The target is a DNA-binding protein from Bradyrhizobium, or possibly one domain of it.

Target sequence: MATEQAPANYLPRKKAGAYIGERVRGRPYSEITLIGWERDGRGPPVTRIGRDVVYFIPSIEKWMRDQEQSVPGRRQSASAA

Starting binder, an antibody Fv: VH: EVQLQESGPSLVKPSQTLSLTCSVTGDSITSGYWSWIRKFPGNKLEYMGYIKYNGDTAYHPSLKSRISITRDTSKNQHYLQLSSVTTEDTATYYCANTGLDYWGEGTLVTVSA VL: DIVLTQSPATLSVTPGDSVSLSCRASQSVDELLHWYQQKSHESPRLLIKYAEQRDSGIPSRFSGSGSGTDFTLSINSVETEDFGMYFCQQDVKLPYTFGGGTKLEIK

A model of the two together, with the target as the first chain:
Amino acid sequence: MATEQAPANYLPRKKAGAYIGERVRGRPYSEITLIGWERDGRGPPVTRIGRDVVYFIPSIEKWMRDQEQSVPGRRQSASAA
Amino acid sequence: EVQLQESGPSLVKPSQTLSLTCSVTGDSITSGYWSWIRKFPGNKLEYMGYIKYNGDTAYHPSLKSRISITRDTSKNQHYLQLSSVTTEDTATYYCANTGLDYWGEGTLVTVSA
Amino acid sequence: DIVLTQSPATLSVTPGDSVSLSCRASQSVDELLHWYQQKSHESPRLLIKYAEQRDSGIPSRFSGSGSGTDFTLSINSVETEDFGMYFCQQDVKLPYTFGGGTKLEIK
């Protein structure tokens, strides 16, 4: 039986916003927010498959775990030698 | 840590072209977006435009006819040119990285006859 | 163009007071509203991205809230190093714009 579901591991930008927002704050992030994150290098990795912009769910989940390591307002020593 | 430094003349005559250099260390300008912002007397900030990692640019619509942002990836520098300046272009000019996380020290440019 | 209106223009406080700074957008900027601090003779410093995300190294006494058109920067227990200018900024669409600023000064 062919599955009717979209590829299980990828979400389009709108659904990625909902996936993240519902897990982080209980409501979706908008596509505009995710586009801004991508522009600023702050969001989860984006995958381009042909013309489609999609998010790989395991990469989203890794990104969310990495945000748990950051303490808001705490300096990070990213430039330390 | 990204560091940015503006350089260029501090005095420009009306009708000339203002030319500034932003020198970037700690990151490659072939990654992300690189911006110019200016602050007028009276604490008004204006976003002027950016150059992307691939060389594409976008500008403030009111400046589009006079502004050019370019780069030299071998020097890790990007440049602002603003043509046909008037005294209204007197401002402190800043360069900044993607998302405006890091700003240069700023350089005051005075346009005066 | 999206106009960002900051209020009050000046806020005079004693160290230890808690304060709120307002930024209102003329149309929705969703969550693409960012806060910067600028002290005399310094470059702007990022405080808050995307309305509520404190930047690395920013003290926890700074917090941001809001979405759409109404945004607030809160400073819990103002310290002497906090005095200076505060700007909001949107980058939903060009021209990206800044607010006119709020000056936080010692009473």

The site spans helix residues, including Arg25, Ile32, Thr33, Gly36, Trp37, Arg39 and Asp40, and loop residues such as Arg27, Ser30, Gly41 and Arg42. Target residues have no prefix. Binder residues carry H: (heavy) or L: (light) and are numbered sequentially along each chain.

All structures and binding outcomes here are computed, with no experiment behind them.

## Candidate 1

Which binds more tightly, the L:Y50L plus L:S56T variant or the starting design?

Prediction: The starting design, by far. L:Tyr50 in CDR-L2 rests against Gly36, Trp37 and Arg42, and hydrogen-bonds to Asp40 and the Gly36 and Trp37 backbone. L:Ser56 has no stable contact. The variant cannot be placed reliably. Losing tyrosine's ring and hydroxyl is the likelier cause, though the mutations are not separated.

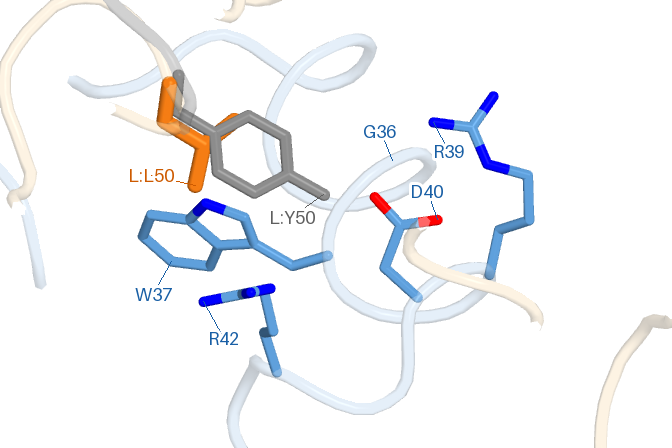
L:Y50L overlaid on the earlier pose, with the old side chain gray, the new one orange, and target Gly36, Trp37, Arg39, Asp40 and Arg42 blue. Each close-up shows one of several predicted models, with close polar atoms joined by dashes; the discussion ignores those that don't recur across predictions.

## Candidate 2

Does H:K52Y make this a better binder?

Prediction: Yes, and it becomes the running best. Neither residue at this CDR-H2 position holds onto the target. Elsewhere, H:Tyr33 gains a hydrogen bond to Asp40, L:Tyr50 settles against Asp40, and L:Glu31 meets Tyr29, so the benefit seems indirect.

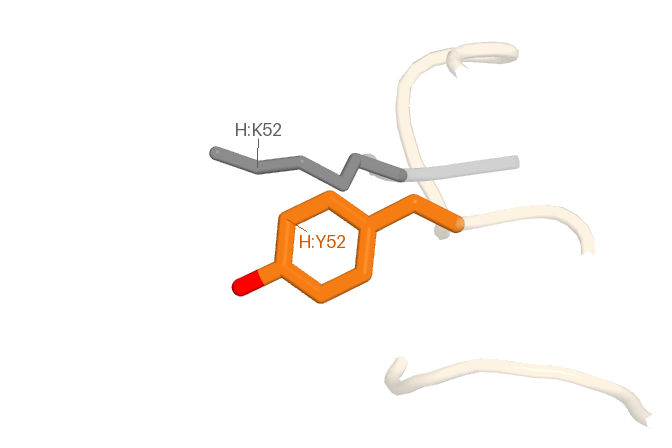
H:K52Y, with no target residue near enough to show.

## Candidate 3

Is H:D101N with L:E31K expected to enhance or reduce affinity?

Prediction: To reduce it greatly. H:Asp101 in CDR-H3 forms a salt bridge with Arg42. L:Glu31 in CDR-L1 pairs with Arg25 and Arg27, touches Tyr29 and hydrogen-bonds to Thr33. No dependable binding position emerges for the variant, plausibly because two acids disappear and a lysine faces arginines.

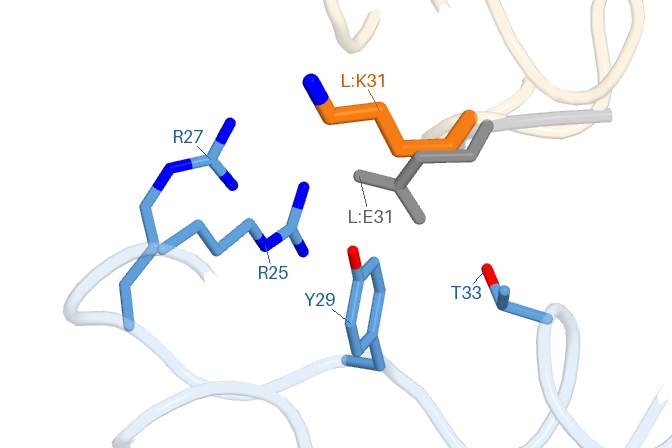
L:E31K overlaid on the earlier pose, with target Arg25, Arg27, Tyr29 and Thr33.

## Candidate 4

Compare H:Y102D plus L:E31Y with the running best: which binds more tightly?

Prediction: The running best, by a wide margin. H:Tyr102 in CDR-H3 has no lasting contact, and the variant's placement is uncertain. Tyrosine cannot reproduce the salt bridges of L:Glu31, which may explain the loss, though the heavy-chain mutation could contribute.

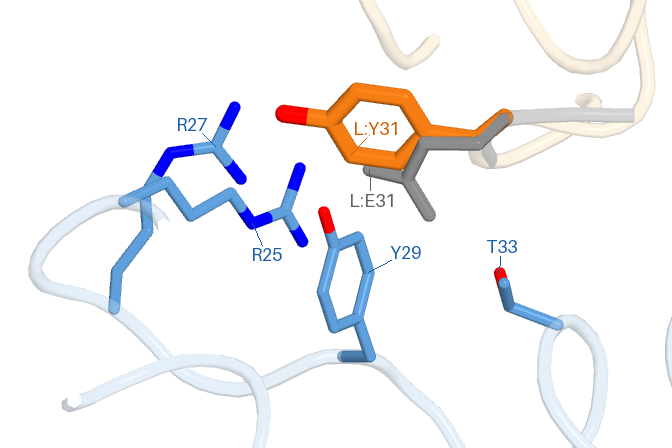
L:E31Y superimposed on the earlier pose, beside target Arg25, Arg27, Tyr29 and Thr33.

## Candidate 5

Do H:G32L and L:D55E improve the binder?

Prediction: Yes, and both carry forward. In CDR-H1, leucine brushes Glu38, Arg39, Asp40 and Gly41, where glycine has no regular contact. In CDR-L2, the longer glutamate keeps aspartate's salt bridge to Arg42 as the binder shifts. Added surface, added reach or both may help.

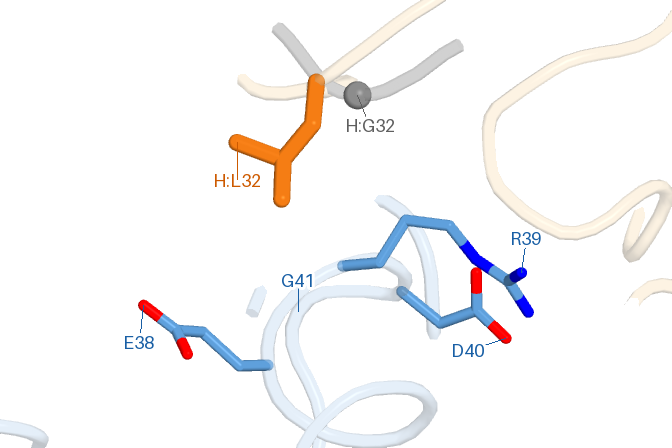
H:G32L beside target Glu38, Arg39, Asp40 and Gly41.

## Candidate 6

Should L:K49R with L:D91G raise or lower affinity?

Prediction: Lower it sharply. Framework residue L:Lys49 forms a salt bridge with Asp40; in the shifted complex, arginine loses it and lies against the like-charged Arg42. In CDR-L3, glycine keeps the backbone hydrogen bond from L:Asp91 to Arg39 but loses the salt bridge and packing. Either broken charge pair could matter.

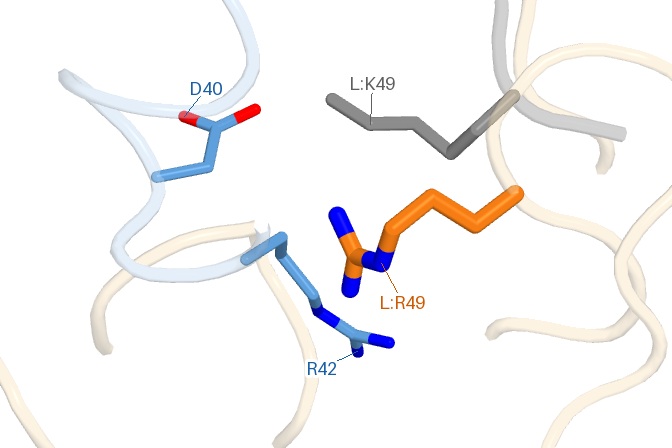
L:K49R with target Asp40 and Arg42.

## Candidate 7

Which holds the target more tightly, the H:T30I variant or the running best?

Prediction: The running best, by far. H:Thr30 in CDR-H1 has no persistent contact, and isoleucine only grazes Ser77. The contacts do not explain so large a drop.

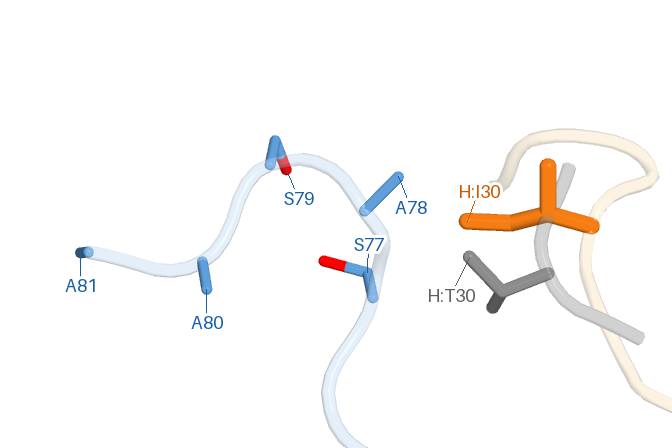
H:T30I near target Ser77 through Ala81.

## Candidate 8

Does L:K49D make a better binder?

Prediction: No, a worse one. Reversing the charge trades the Asp40 salt bridge for one with Arg42. The binder moves and, despite gains elsewhere, L:Tyr50 loses its packing against Arg42. Both replacements of L:Lys49 give up the Asp40 bridge, suggesting that this pairing is worth having a lysine near target arginines.

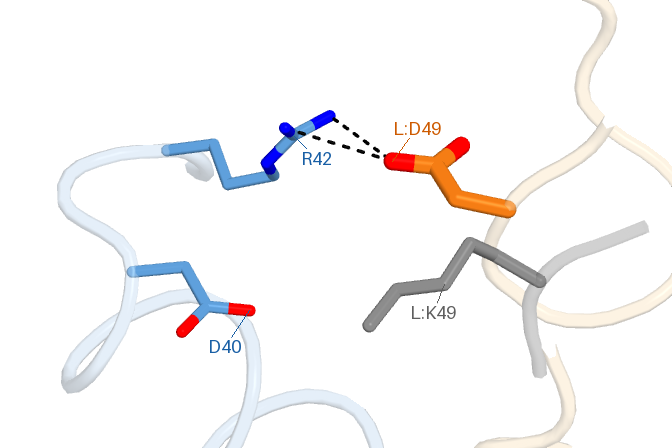
L:K49D with target Asp40 and Arg42.

## Candidate 9

Is H:S31T with L:E55S expected to strengthen or weaken binding?

Prediction: To weaken it. Neither H:Ser31 nor its replacement in CDR-H1 engages the target. The short, neutral L:Ser55 loses glutamate's salt bridge to Arg42, and the binder repositions. That lost bridge is the more plausible cause.

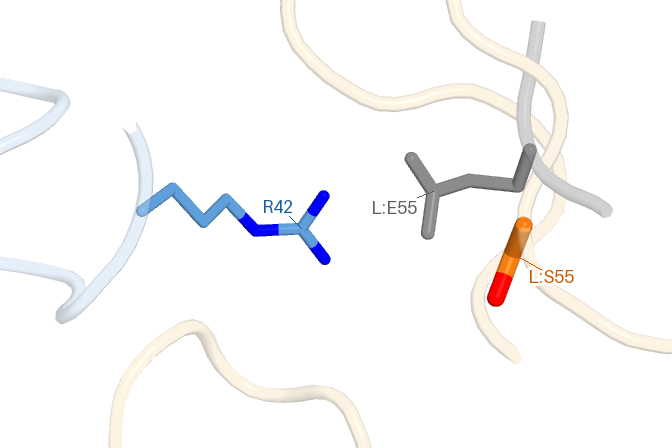
L:E55S with target Arg42.

## Candidate 10

Compare H:Y53K plus H:D101G with the running best: which binds more tightly?

Prediction: The variant, which becomes the running best. H:Lys53 in CDR-H2, like the tyrosine before it, makes no stable contact. Glycine gives up the H:Asp101 salt bridge, but the binder shifts and the H:Gly99 backbone now hydrogen-bonds to Arg42. H:Leu32 settles against Gly41 and L:Tyr50 bonds to the Trp37 backbone, while H:Thr98 and L:Tyr50 lose some packing. Glycine may let CDR-H3 fit better, though neither mutation can be credited alone.

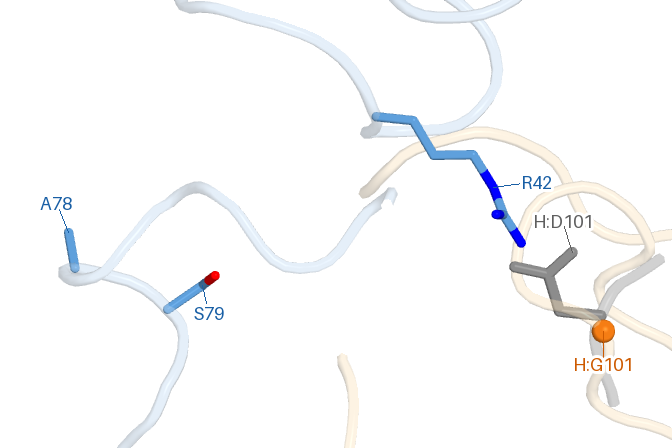
H:D101G with target Arg42, Ala78 and Ser79.

## Candidate 11

Does L:D91T improve binding?

Prediction: No, it makes it far worse. Threonine keeps the backbone hydrogen bond to Arg39 and adds another hydrogen bond, but loses aspartate's salt bridge and packing. The bridge from L:Glu52 to Arg25 also goes. A neutral hydroxyl appears to be a poor substitute for a charge here.

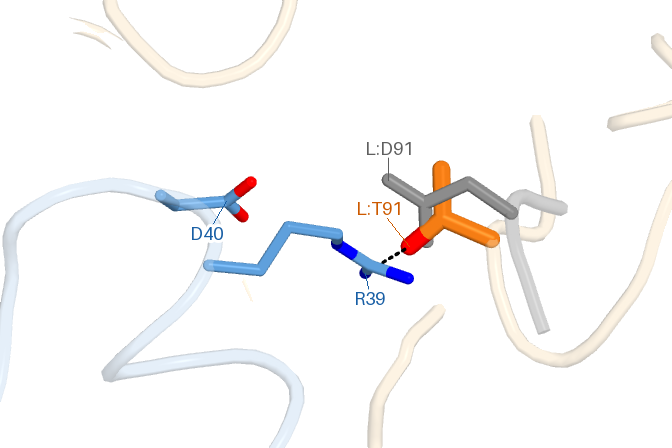
L:D91T with target Arg39 and Asp40.

## Candidate 12

Is L:L32F expected to enhance or reduce affinity?

Prediction: To reduce it greatly. L:Leu32 in CDR-L1 sits against Ile32, and phenylalanine also reaches Thr33, Gly36 and Arg39. However, nearby L:Asp30 loses its hydrogen bonds to Ser30 and Thr33 and its contact with Ile32. The bulky ring seems to gain packing at its neighbour's expense.

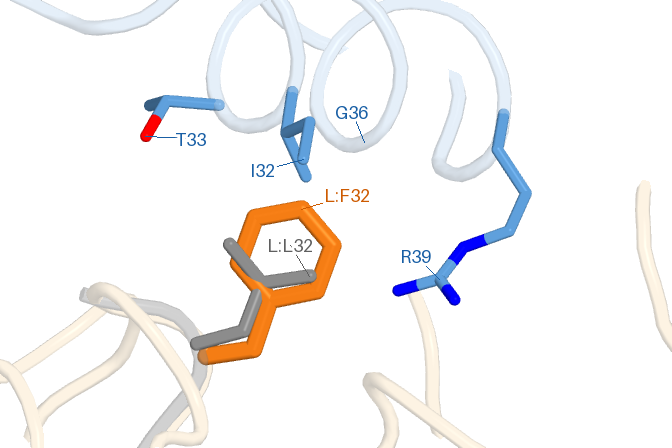
L:L32F with target Ile32, Thr33, Gly36 and Arg39.

## Candidate 13

Which binds more tightly, the L:Y96F variant or the running best?

Prediction: The running best. Both rings at this CDR-L3 position only skim Arg39, so the contacts explain little. Tyrosine hydrogen-bonds to Arg39 in the starting design, hinting that its hydroxyl remains useful.

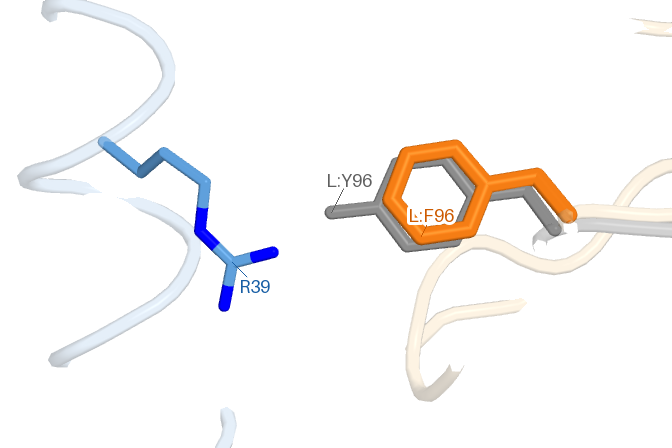
L:Y96F beside target Arg39.

## Candidate 14

Is the binder better with L:D91I?

Prediction: No, much worse. Aspartate's salt bridge to Arg39 is impossible for isoleucine, and the variant has no trustworthy placement. As with glycine and threonine, leaving Arg39 without its acidic partner probably hurts.

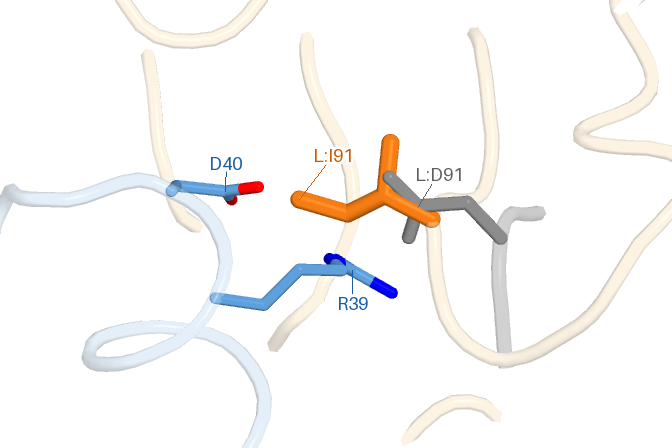
L:D91I with target Arg39 and Asp40.

## Candidate 15

Should L:R54L raise or lower affinity?

Prediction: Neither, so the running best stays. L:Arg54 in CDR-L2 has no consistent contact, and leucine merely brushes Pro72. Little appears to be gained or lost at this edge of the interface.

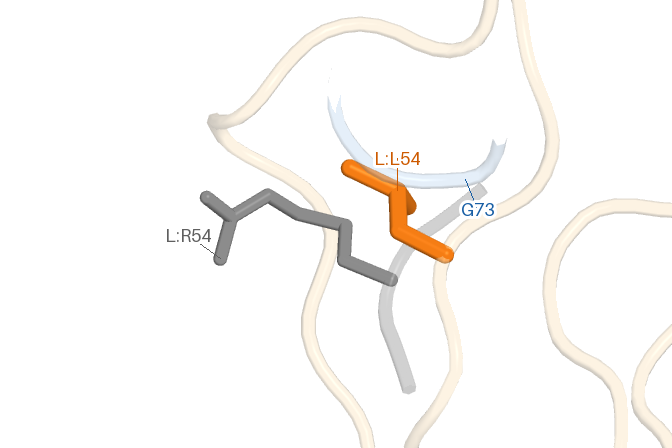
L:R54L near target Gly73.

## Candidate 16

Compare L:Y50N with the running best: which binds more tightly?

Prediction: The running best. Tyrosine lies against Gly36 and Trp37, hydrogen-bonding to their backbone and to Asp40. Asparagine hardly reaches Trp37 and Arg42, and the binder shifts. Polarity alone seems insufficient without the ring's length and surface.

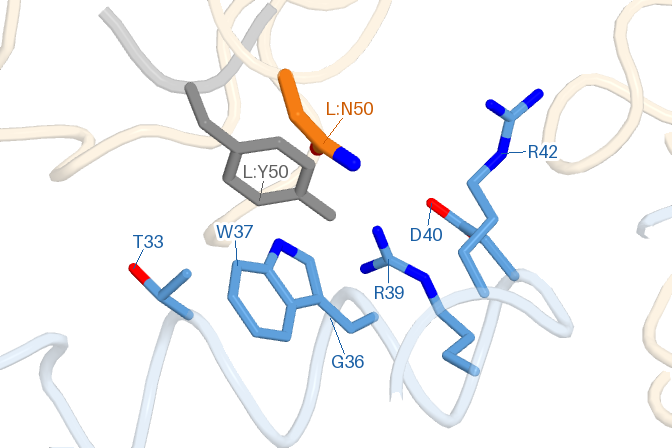
L:Y50N with target Thr33, Gly36, Trp37, Arg39, Asp40 and Arg42.

## Candidate 17

Do L:R54L and L:Y96F together make a better binder?

Prediction: No, a far worse one. L:Leu54, like arginine, has no firm contact, and L:Phe96 still only grazes Arg39. Elsewhere, L:Glu52 loses Arg25 and L:Asp30 loses Thr33, although L:Glu31 and L:Leu32 pick up Thr33. The pair fares worse than either mutation alone, which their own contacts do not explain.

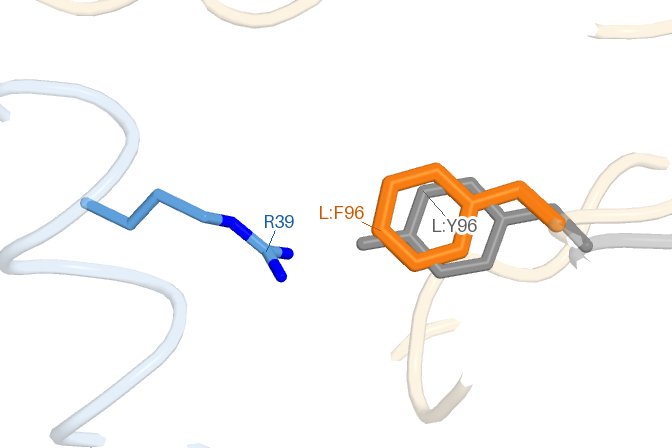
L:Y96F in the double variant, beside target Arg39.

## Candidate 18

Is H:D56N with L:D91T expected to enhance or reduce affinity?

Prediction: To reduce it. Neither H:Asp56 nor asparagine in its place in CDR-H2 engages the target, while L:Thr91 again swaps the Arg39 salt bridge for a hydrogen bond. The loss is smaller than with L:D91T alone, so H:D56N may soften it indirectly.

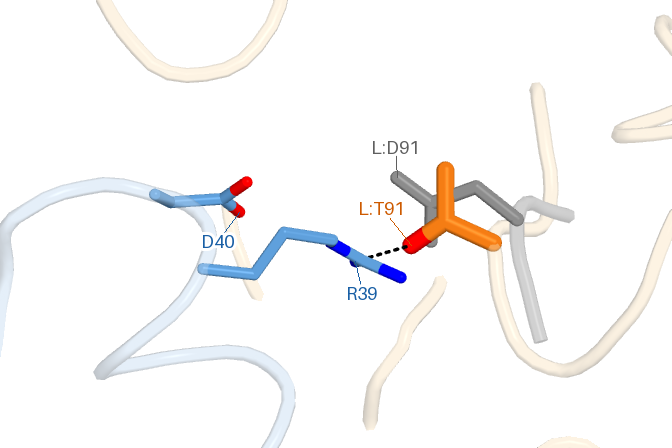
L:D91T in the double variant, with target Arg39 and Asp40.

## Which design comes out best?

Candidate 10 does, carrying H:G32L, H:K52Y, H:Y53K, H:D101G and L:D55E. It is predicted to bind far better than the start, with moderate confidence in its modelled interface.

Final sequence: VH: EVQLQESGPSLVKPSQTLSLTCSVTGDSITSLYWSWIRKFPGNKLEYMGYIYKNGDTAYHPSLKSRISITRDTSKNQHYLQLSSVTTEDTATYYCANTGLGYWGEGTLVTVSA VL: DIVLTQSPATLSVTPGDSVSLSCRASQSVDELLHWYQQKSHESPRLLIKYAEQRESGIPSRFSGSGSGTDFTLSINSVETEDFGMYFCQQDVKLPYTFGGGTKLEIK

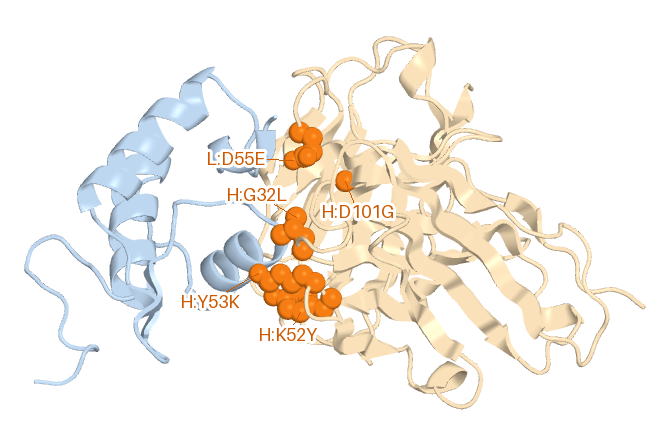
The final complex, with the target pale blue, the binder pale orange and the side chains that differ from the start as orange spheres.

## What does this target want from a binder?

The predictions favor light-chain acids facing the target's arginines: L:Asp91 at Arg39, L:Glu55 at Arg42, and L:Glu31 at Arg25, supported by L:Glu52 at Arg25 and Arg27. Not every salt bridge is needed, since the best design does without that of H:Asp101. Opposite Asp40, they favor L:Lys49.

They also favor tyrosine's ring and hydroxyl at L:Tyr50, over Gly36 and Trp37, and at L:Tyr96, near Arg39. The moderately sized L:Leu32 covers Ile32 while letting L:Asp30 hydrogen-bond to Ser30 and Thr33. The heavy chain, where most retained mutations lie, adds packing from H:Leu32 and H:Tyr33 around Asp40 and a backbone hydrogen bond from H:Gly99 to Arg42.

The predictions disfavor removing the tested light-chain acids, reversing the charge of L:Lys49, shrinking L:Tyr50, dropping the L:Tyr96 hydroxyl or enlarging L:Leu32 to phenylalanine. Even positions without stable contacts call for care, as H:T30I shows.